Sequence variants of a minibinder against a bacterial DUF4325 domain-containing protein

The target is a bacterial DUF4325 domain-containing protein.

Target sequence: MVIELKKYGDVLTSRPAGKEAFLTMSAYNLKDINEDEKIEIDFNGIKVLTPSWADEVVTKIAVRFKNVTLINTENSSVQATLKTLREYSDLKI

Starting binder sequence: SKKRLRLIVRQEGEDIVVELSSDDPNERREAQDVVVVLAVFLEEEPGVSFSELAKRAVEPIFEADGYRILSAKKSDDGLEATVELEQ

Computed backbone of the complex, before any changes:
């Protein structure tokens, strides 16, 4: 399964917005998905990502599913955010 | 009730420093958002002053989290802002 973050916008900031995105994602994309399923989180098209938004979405997916990979993470804010999450939480990916 | 935060954003060498008037972990996470966004702005717009880019980072981030910007004063080496959350 591929989760395209750009469907939630290209400027992904704030914790409230991240919480809302995860609730929507849980209802539509992640409903009935087994924890052993392969999940790809696609960062293509993202202009700005912050740790608060990512913590509510990316971290929660990584905790819930066993097989998560991140793709198209070249954007500098995405790189900085992922570095922050790896230092801040137990994000393995 | 209303809760006010004061923040100072300045550059120390290659580092972006955000000082807050709060020890609350959730509010300190907002500082991390500012650091990430401001770092991107500095790379993309090298001809714009640090204080202007700091303002462009702080205002949208705090407004998106429900804060009202009471003041945002630019200086030679940074930004001093006061924001307020209605609870």
């Amino acid at each position: 399964m591929v989760i395209e973050l750009k469907k939630y916008g290209d400027v992904l900031t704030s914790r409230p917005a991240g919480k809302e995105a995860f609730l929507t994602m849980s209802a539509y994309n992640l409903k009935d998905i087994n924890e052993d399923e392969k999940i790809e989180i696609d960062f293509n098209g993202i202009k700005v990502l912050t740790p608060s938004w990512a913590d509510e979405v990316v971290t929660k997916i990584a905790v819930r599913f066993k097989n998560v990979t991140l793709i198209n993470t070249e954007n500098s804010s995405v790189q900085a955010t992922l570095k922050t999450l790896r230092e801040y939480s137990d994000l393995k990916i | 009730s209303k809760k006010r935060l004061r923040l100072i954003v300045r550059q120390e060498g290659e580092d972006i420093v955000v000082e807050l008037s709060s020890d609350d972990p959730n509010e300190r996470r907002e500082a991390q958002d500012v650091v990430v966004v401001l770092a991107v702005f500095l790379e993309e717009e090298p001809g714009v002053s640090f204080s202007e880019l700091a303002k462009r980072a702080v205002e949208p981030i705090f407004e998106a989290d429900g804060y009202r910007i009471l003041s945002a004063k630019k200086s030679d080496d940074g930004l001093e802002a006061t924001v307020e959350l209605e609870q």

All structures and effects on binding reported here come from computation, not from experimental measurement.

Round 1. With Q32R, binding to the target is expected to stay about level with that of the parent sequence, here the starting binder. In the binder's first helix, Q32 rests against target T84 and Y88 and hydrogen-bonds to Y88. Arginine keeps the packing but loses the hydrogen bond, while binder R29 gains contact with target R15. The edit is not kept.

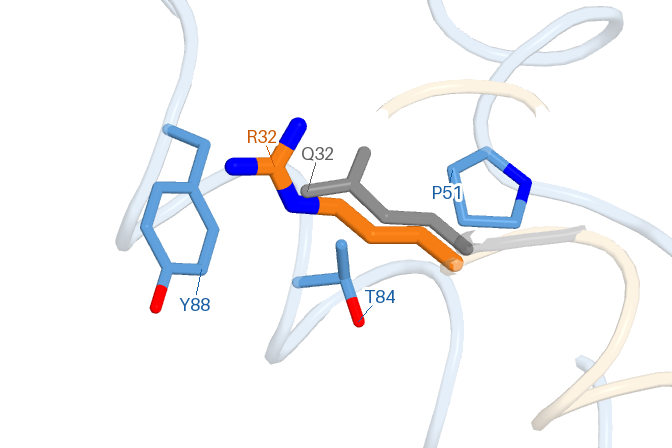
Q32R beside target P51, T84 and Y88, with the old side chain in gray, the new one in orange and target residues in blue. Dashes in these pictures mark polar contacts in a single prediction; a bond that most other predictions lack is treated as absent in the text.

Round 2. For P25R, the prediction is that binding improves. P25, in the binder's first helix, makes no stable contact with the target, whereas arginine hydrogen-bonds to the backbone of target Y88. The gain probably reflects a long side chain that can donate a hydrogen bond where proline cannot. P25R enters the parent sequence.

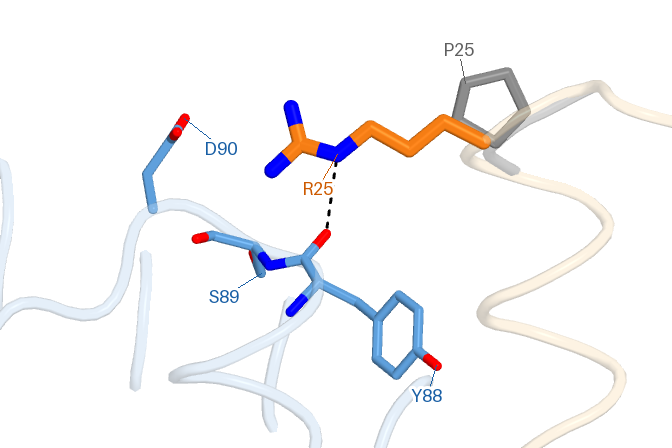
P25R near target Y88, S89 and D90, with the old binder superimposed on the new pose.

Round 3. Next to the parent sequence, the A64G variant is predicted to bind less well. A64, in the binder's second helix, only grazes target S14 and P16. Glycine gives up even that contact, and binder Q32 loses its packing against target T84. The flexibility of glycine may also loosen the helix. Alanine is retained.

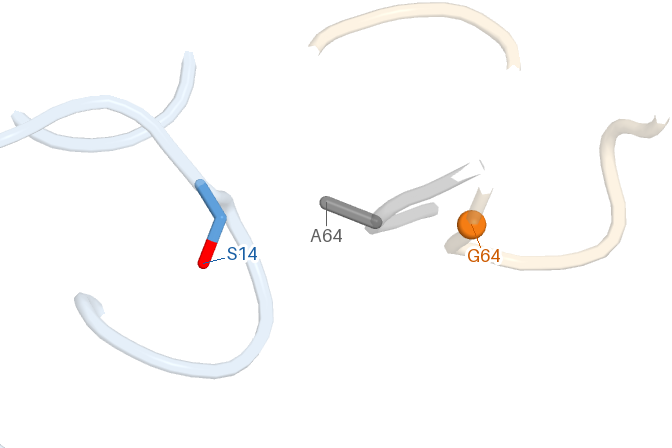
A64G shown with target S14.

Round 4. E30D appears neutral for modelled binding. In the first helix, binder E30 forms a salt bridge with target R15 and a hydrogen bond with target S52. The shorter aspartate keeps the salt bridge and lies against R15, but drops the S52 bond. Elsewhere, binder D33 gains a hydrogen bond to target T50, and binder Q32 loses contact with target T84. These changes seem to cancel, and E30 stays.

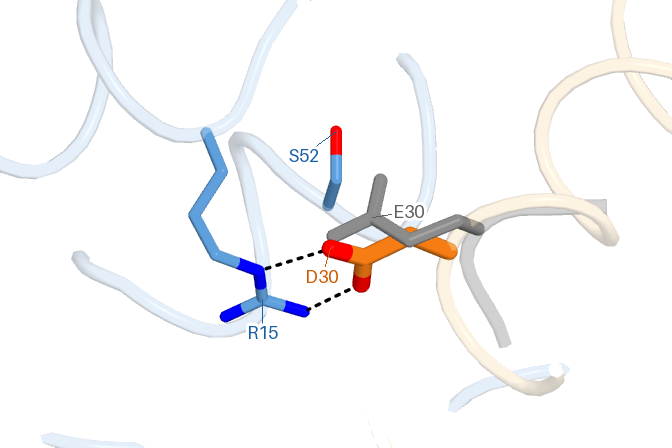
E30D alongside target R15 and S52.

Round 5. In the R25K variant, predicted recognition of the target is poorer. The hydrogen bond from binder R25 to the backbone of target Y88 gives way to a glancing contact, and binder V36 no longer packs against target A80. Lysine preserves the positive charge, so the reach and hydrogen-bonding geometry of arginine probably matter more than charge alone. The parent sequence keeps R25.

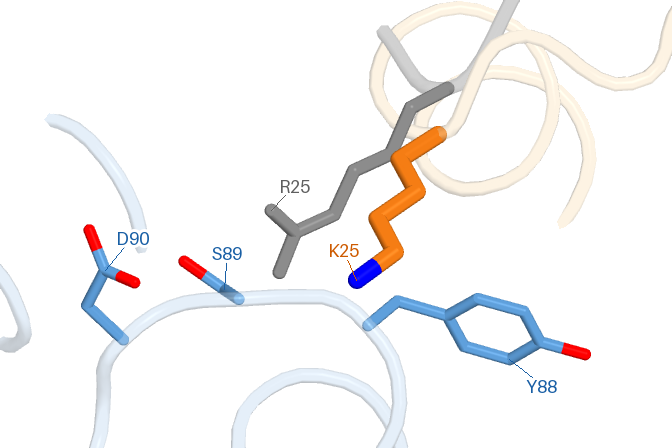
R25K shown with target Y88, S89 and D90.

Round 6. Once V37I is introduced, binding is expected to remain about the same. Binder V37, in the first helix, lightly brushes target V48 and T50. The larger isoleucine settles against T50, and binder R25 gains a salt bridge with target D55. The contacts do not explain why these additions bring no benefit. The edit is not carried forward.

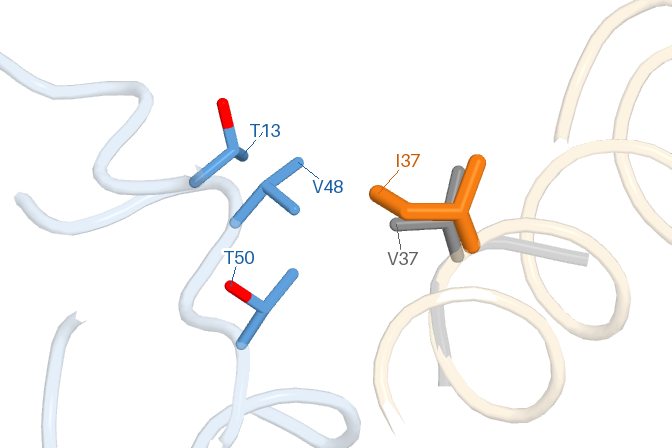
V37I near target T13, V48 and T50.

Round 7. The result for A64L is that predicted binding deteriorates sharply. Leucine, like alanine, makes only marginal contact with target S14 and P16, and it adds an equally faint one with target T13. This does not account for so large a loss. Together with A64G, the result suggests a position that suits a small, helix-favoring residue, and binder A64 remains.

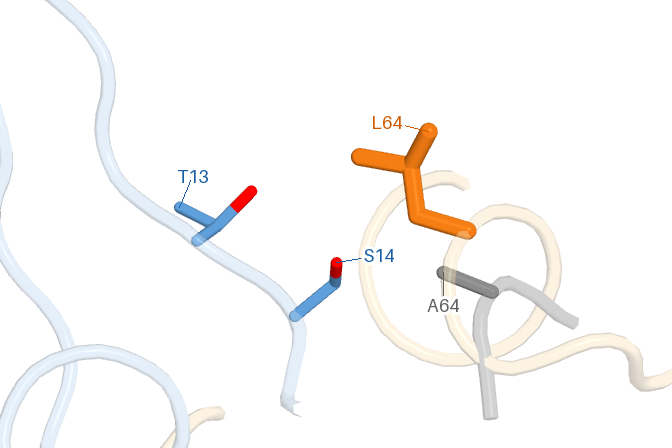
A64L beside target T13 and S14.

Round 8. Compared with the parent sequence, the R29S variant is predicted to bind about equally well. Binder R29, in the first helix, forms a salt bridge with target D55 and a hydrogen bond to the backbone of target Y88, but sits near the positive charge of target R15. Serine instead hydrogen-bonds to target R15 and S52. These bonds and the relief from repulsion plausibly offset what is lost. The edit is set aside.

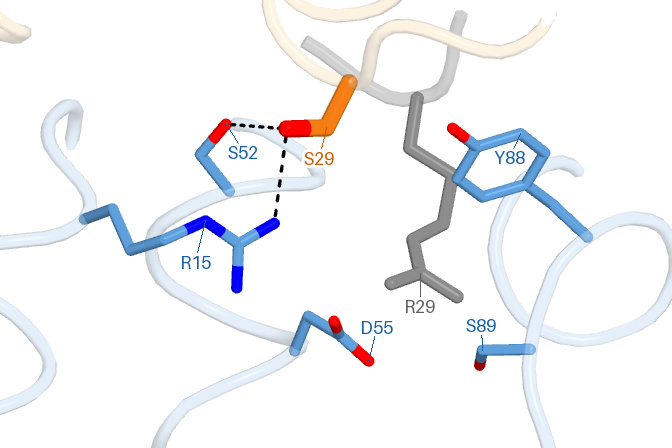
R29S among target R15, S52, D55, Y88 and S89.

Round 9. V36Y appears to hurt modelled binding severely. In the first helix, binder V36 nestles against target P51, S77 and A80. With tyrosine, the binder cannot be placed reliably on the target, so no new contacts can be assigned. A rigid aromatic ring may simply not fit among these residues. The edit is rejected.

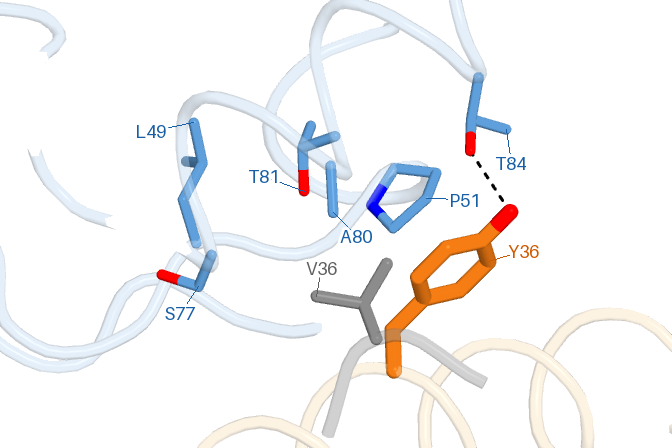
V36Y shown with target L49, P51, S77, A80, T81 and T84.

Round 10. In the E43H variant, recognition of the target is predicted to be weaker. Binder E43, in the first helix, just reaches target S76, and histidine makes no consistent contact. Losing the negative charge may play a part, but the small change in contacts leaves the cause unclear. E43 is retained.

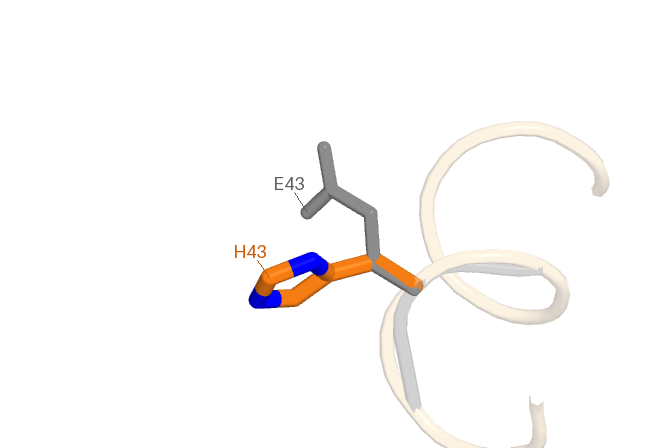
E43H with the old binder superimposed on the new pose and no target residue near enough to be drawn.

Round 11. With D65Y, binding is expected to decrease relative to the parent sequence. Binder D65, in the second helix, hydrogen-bonds to the backbone of target R15. Tyrosine does likewise and also leans on target P16. Binder E30 gains packing with target R15, and binder D33 a hydrogen bond to target T50. However, binder Q32 and V36 lose contact with target T84 and A80, respectively, which may outweigh the gains. D65 stays.

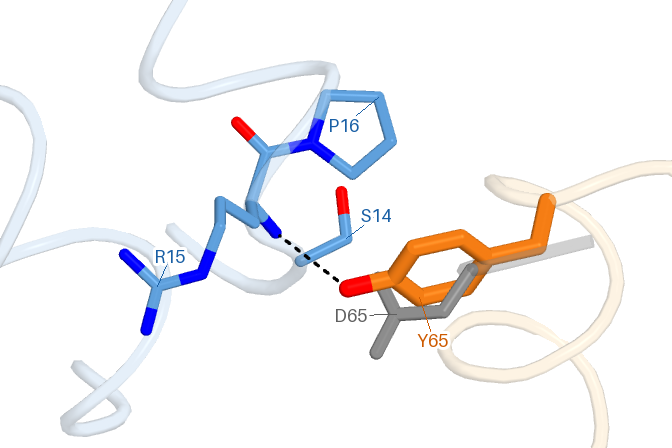
D65Y alongside target S14, R15 and P16.

Round 12. For P60F, predicted binding improves markedly. P60, in the binder's second helix, has no lasting contact with the target, while phenylalanine lies against T13 in a target loop. Binder R25 gains a salt bridge with target D55, though it also approaches the like charge of target R15. Binder N26 hydrogen-bonds to R15, and binder V36 loses contact with target A80. The ring probably buries more surface, and removing proline may steady the helix. P60F joins the parent sequence.

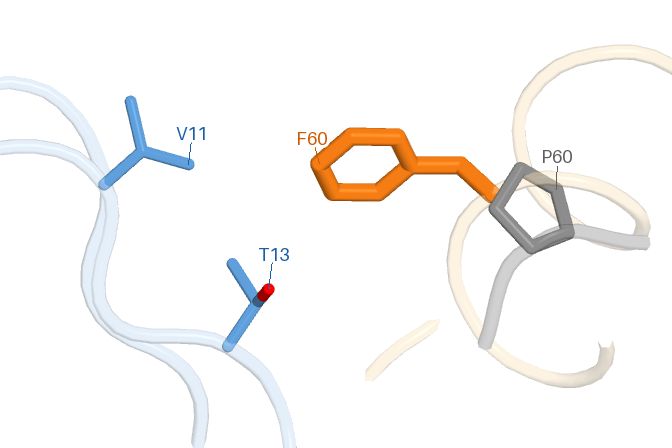
P60F near target V11 and T13.

Round 13. Next to the parent sequence, the V36N variant is predicted to bind better. Binder V36 packs against target P51 and S77. Asparagine keeps the S77 contact and hydrogen-bonds to target T81 and to the backbone of target L49 and S77, apparently using polar groups that valine cannot satisfy. Binder R25 shifts from target D55 and R15 toward target Y88 and S89, and binder N26 loses its bond to R15. V36N is carried forward.

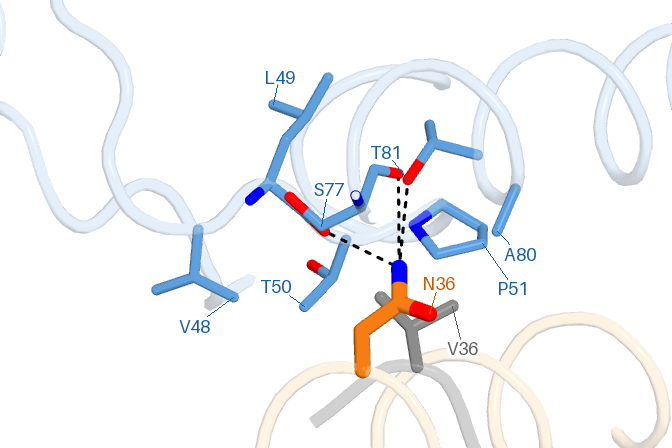
V36N among target V48, L49, T50, P51, S77, A80 and T81.

Round 14. R29L appears to help modelled binding. In this parent sequence, binder R29 packs against target P51, T84 and Y88 and bonds to target D55 and the Y88 backbone, but still lies near target R15. Leucine rests against P51, D55 and Y88. Binder R25 leaves target Y88 and S89 to take over the D55 salt bridge, itself nearing R15, and binder N26 packs against R15. Because serine was neutral here, hydrophobic packing is a likelier cause than charge removal alone. R29L is kept.

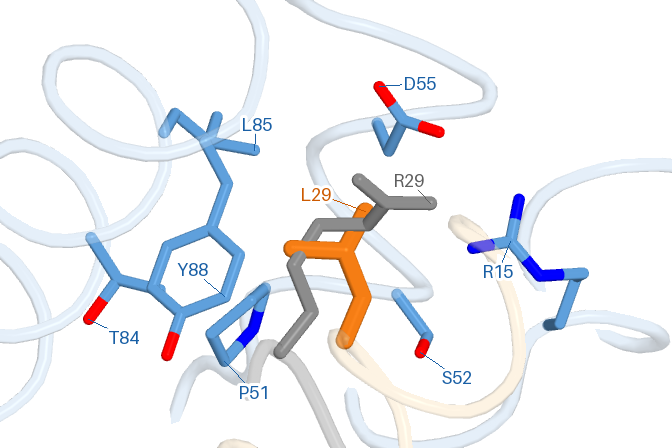
R29L shown with target R15, P51, S52, D55, T84, L85 and Y88.

Round 15. In the N36R variant, predicted recognition of the target is essentially unchanged. Binder N36 now contacts target P51 and hydrogen-bonds to target T81. Arginine keeps the P51 contact and trades the bond for packing against target A80, while binder E30 gains a salt bridge with target R15. Its flexibility may let it fit where tyrosine seemingly does not. The parent sequence keeps N36.

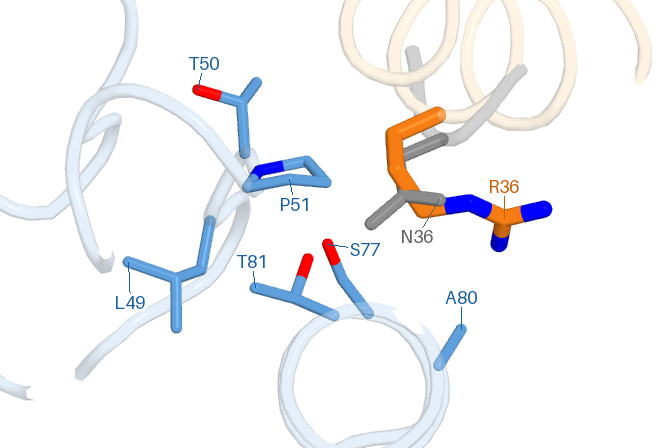
N36R beside target L49, T50, P51, S77, A80 and T81.

Round 16. Once D33L is introduced, binding is expected to fall steeply. Binder D33, in the first helix, sits against target T50 and S52 and hydrogen-bonds to both the backbone and side chain of S52. The leucine variant yields no dependable bound arrangement. Its side chain cannot form these bonds, which suggests that they anchor the helix. D33 is retained.

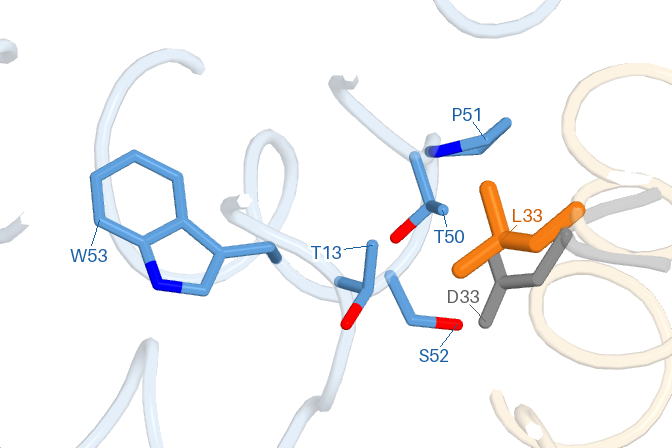
D33L near target T13, T50, P51, S52 and W53, with the variant superimposed on the earlier design's pose.

The best design overall is P25R+R29L+V36N+P60F. Its interface is modelled with confidence, and it is predicted to bind far better than the starting binder.

Final binder sequence: SKKRLRLIVRQEGEDIVVELSSDDRNERLEAQDVVNVLAVFLEEEPGVSFSELAKRAVEFIFEADGYRILSAKKSDDGLEATVELEQ

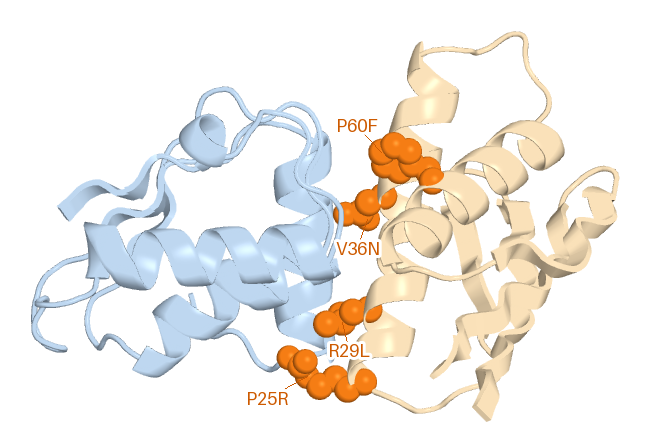
The whole final complex, with the target in pale blue, the binder in pale orange and side chains that differ from the start as orange spheres.

The predictions favor an interface carried mainly by the binder's first helix. They call for aspartate at position 33 to hydrogen-bond with target S52, and for hydrophobic leucine at 29 to lie against target P51, D55 and Y88. At 25 they prefer arginine, which can reach either target D55 or the Y88 backbone. Position 36 suits a polar side chain, with asparagine bonding to target T81 and arginine doing about as well. Binder N26, R28 and V40 add packing against target R15, Y88 and V48, respectively, although none is varied here, and binder Q32 covers target T84 and Y88. In the second helix, the largest predicted gain comes from phenylalanine at 60, against target T13.

The predictions most strongly disfavor leucine at binder position 33 or 64 and tyrosine at 36. They also argue against lysine at 25, histidine at 43, glycine at 64 and tyrosine at 65, while tolerating E30D, Q32R and V37I. Added contact alone does not reliably improve predicted binding. The favored binder pairs polar side chains with target S52 and T81, packs hydrophobic ones against target P51, Y88 and T13, and keeps a small alanine facing target S14 and P16.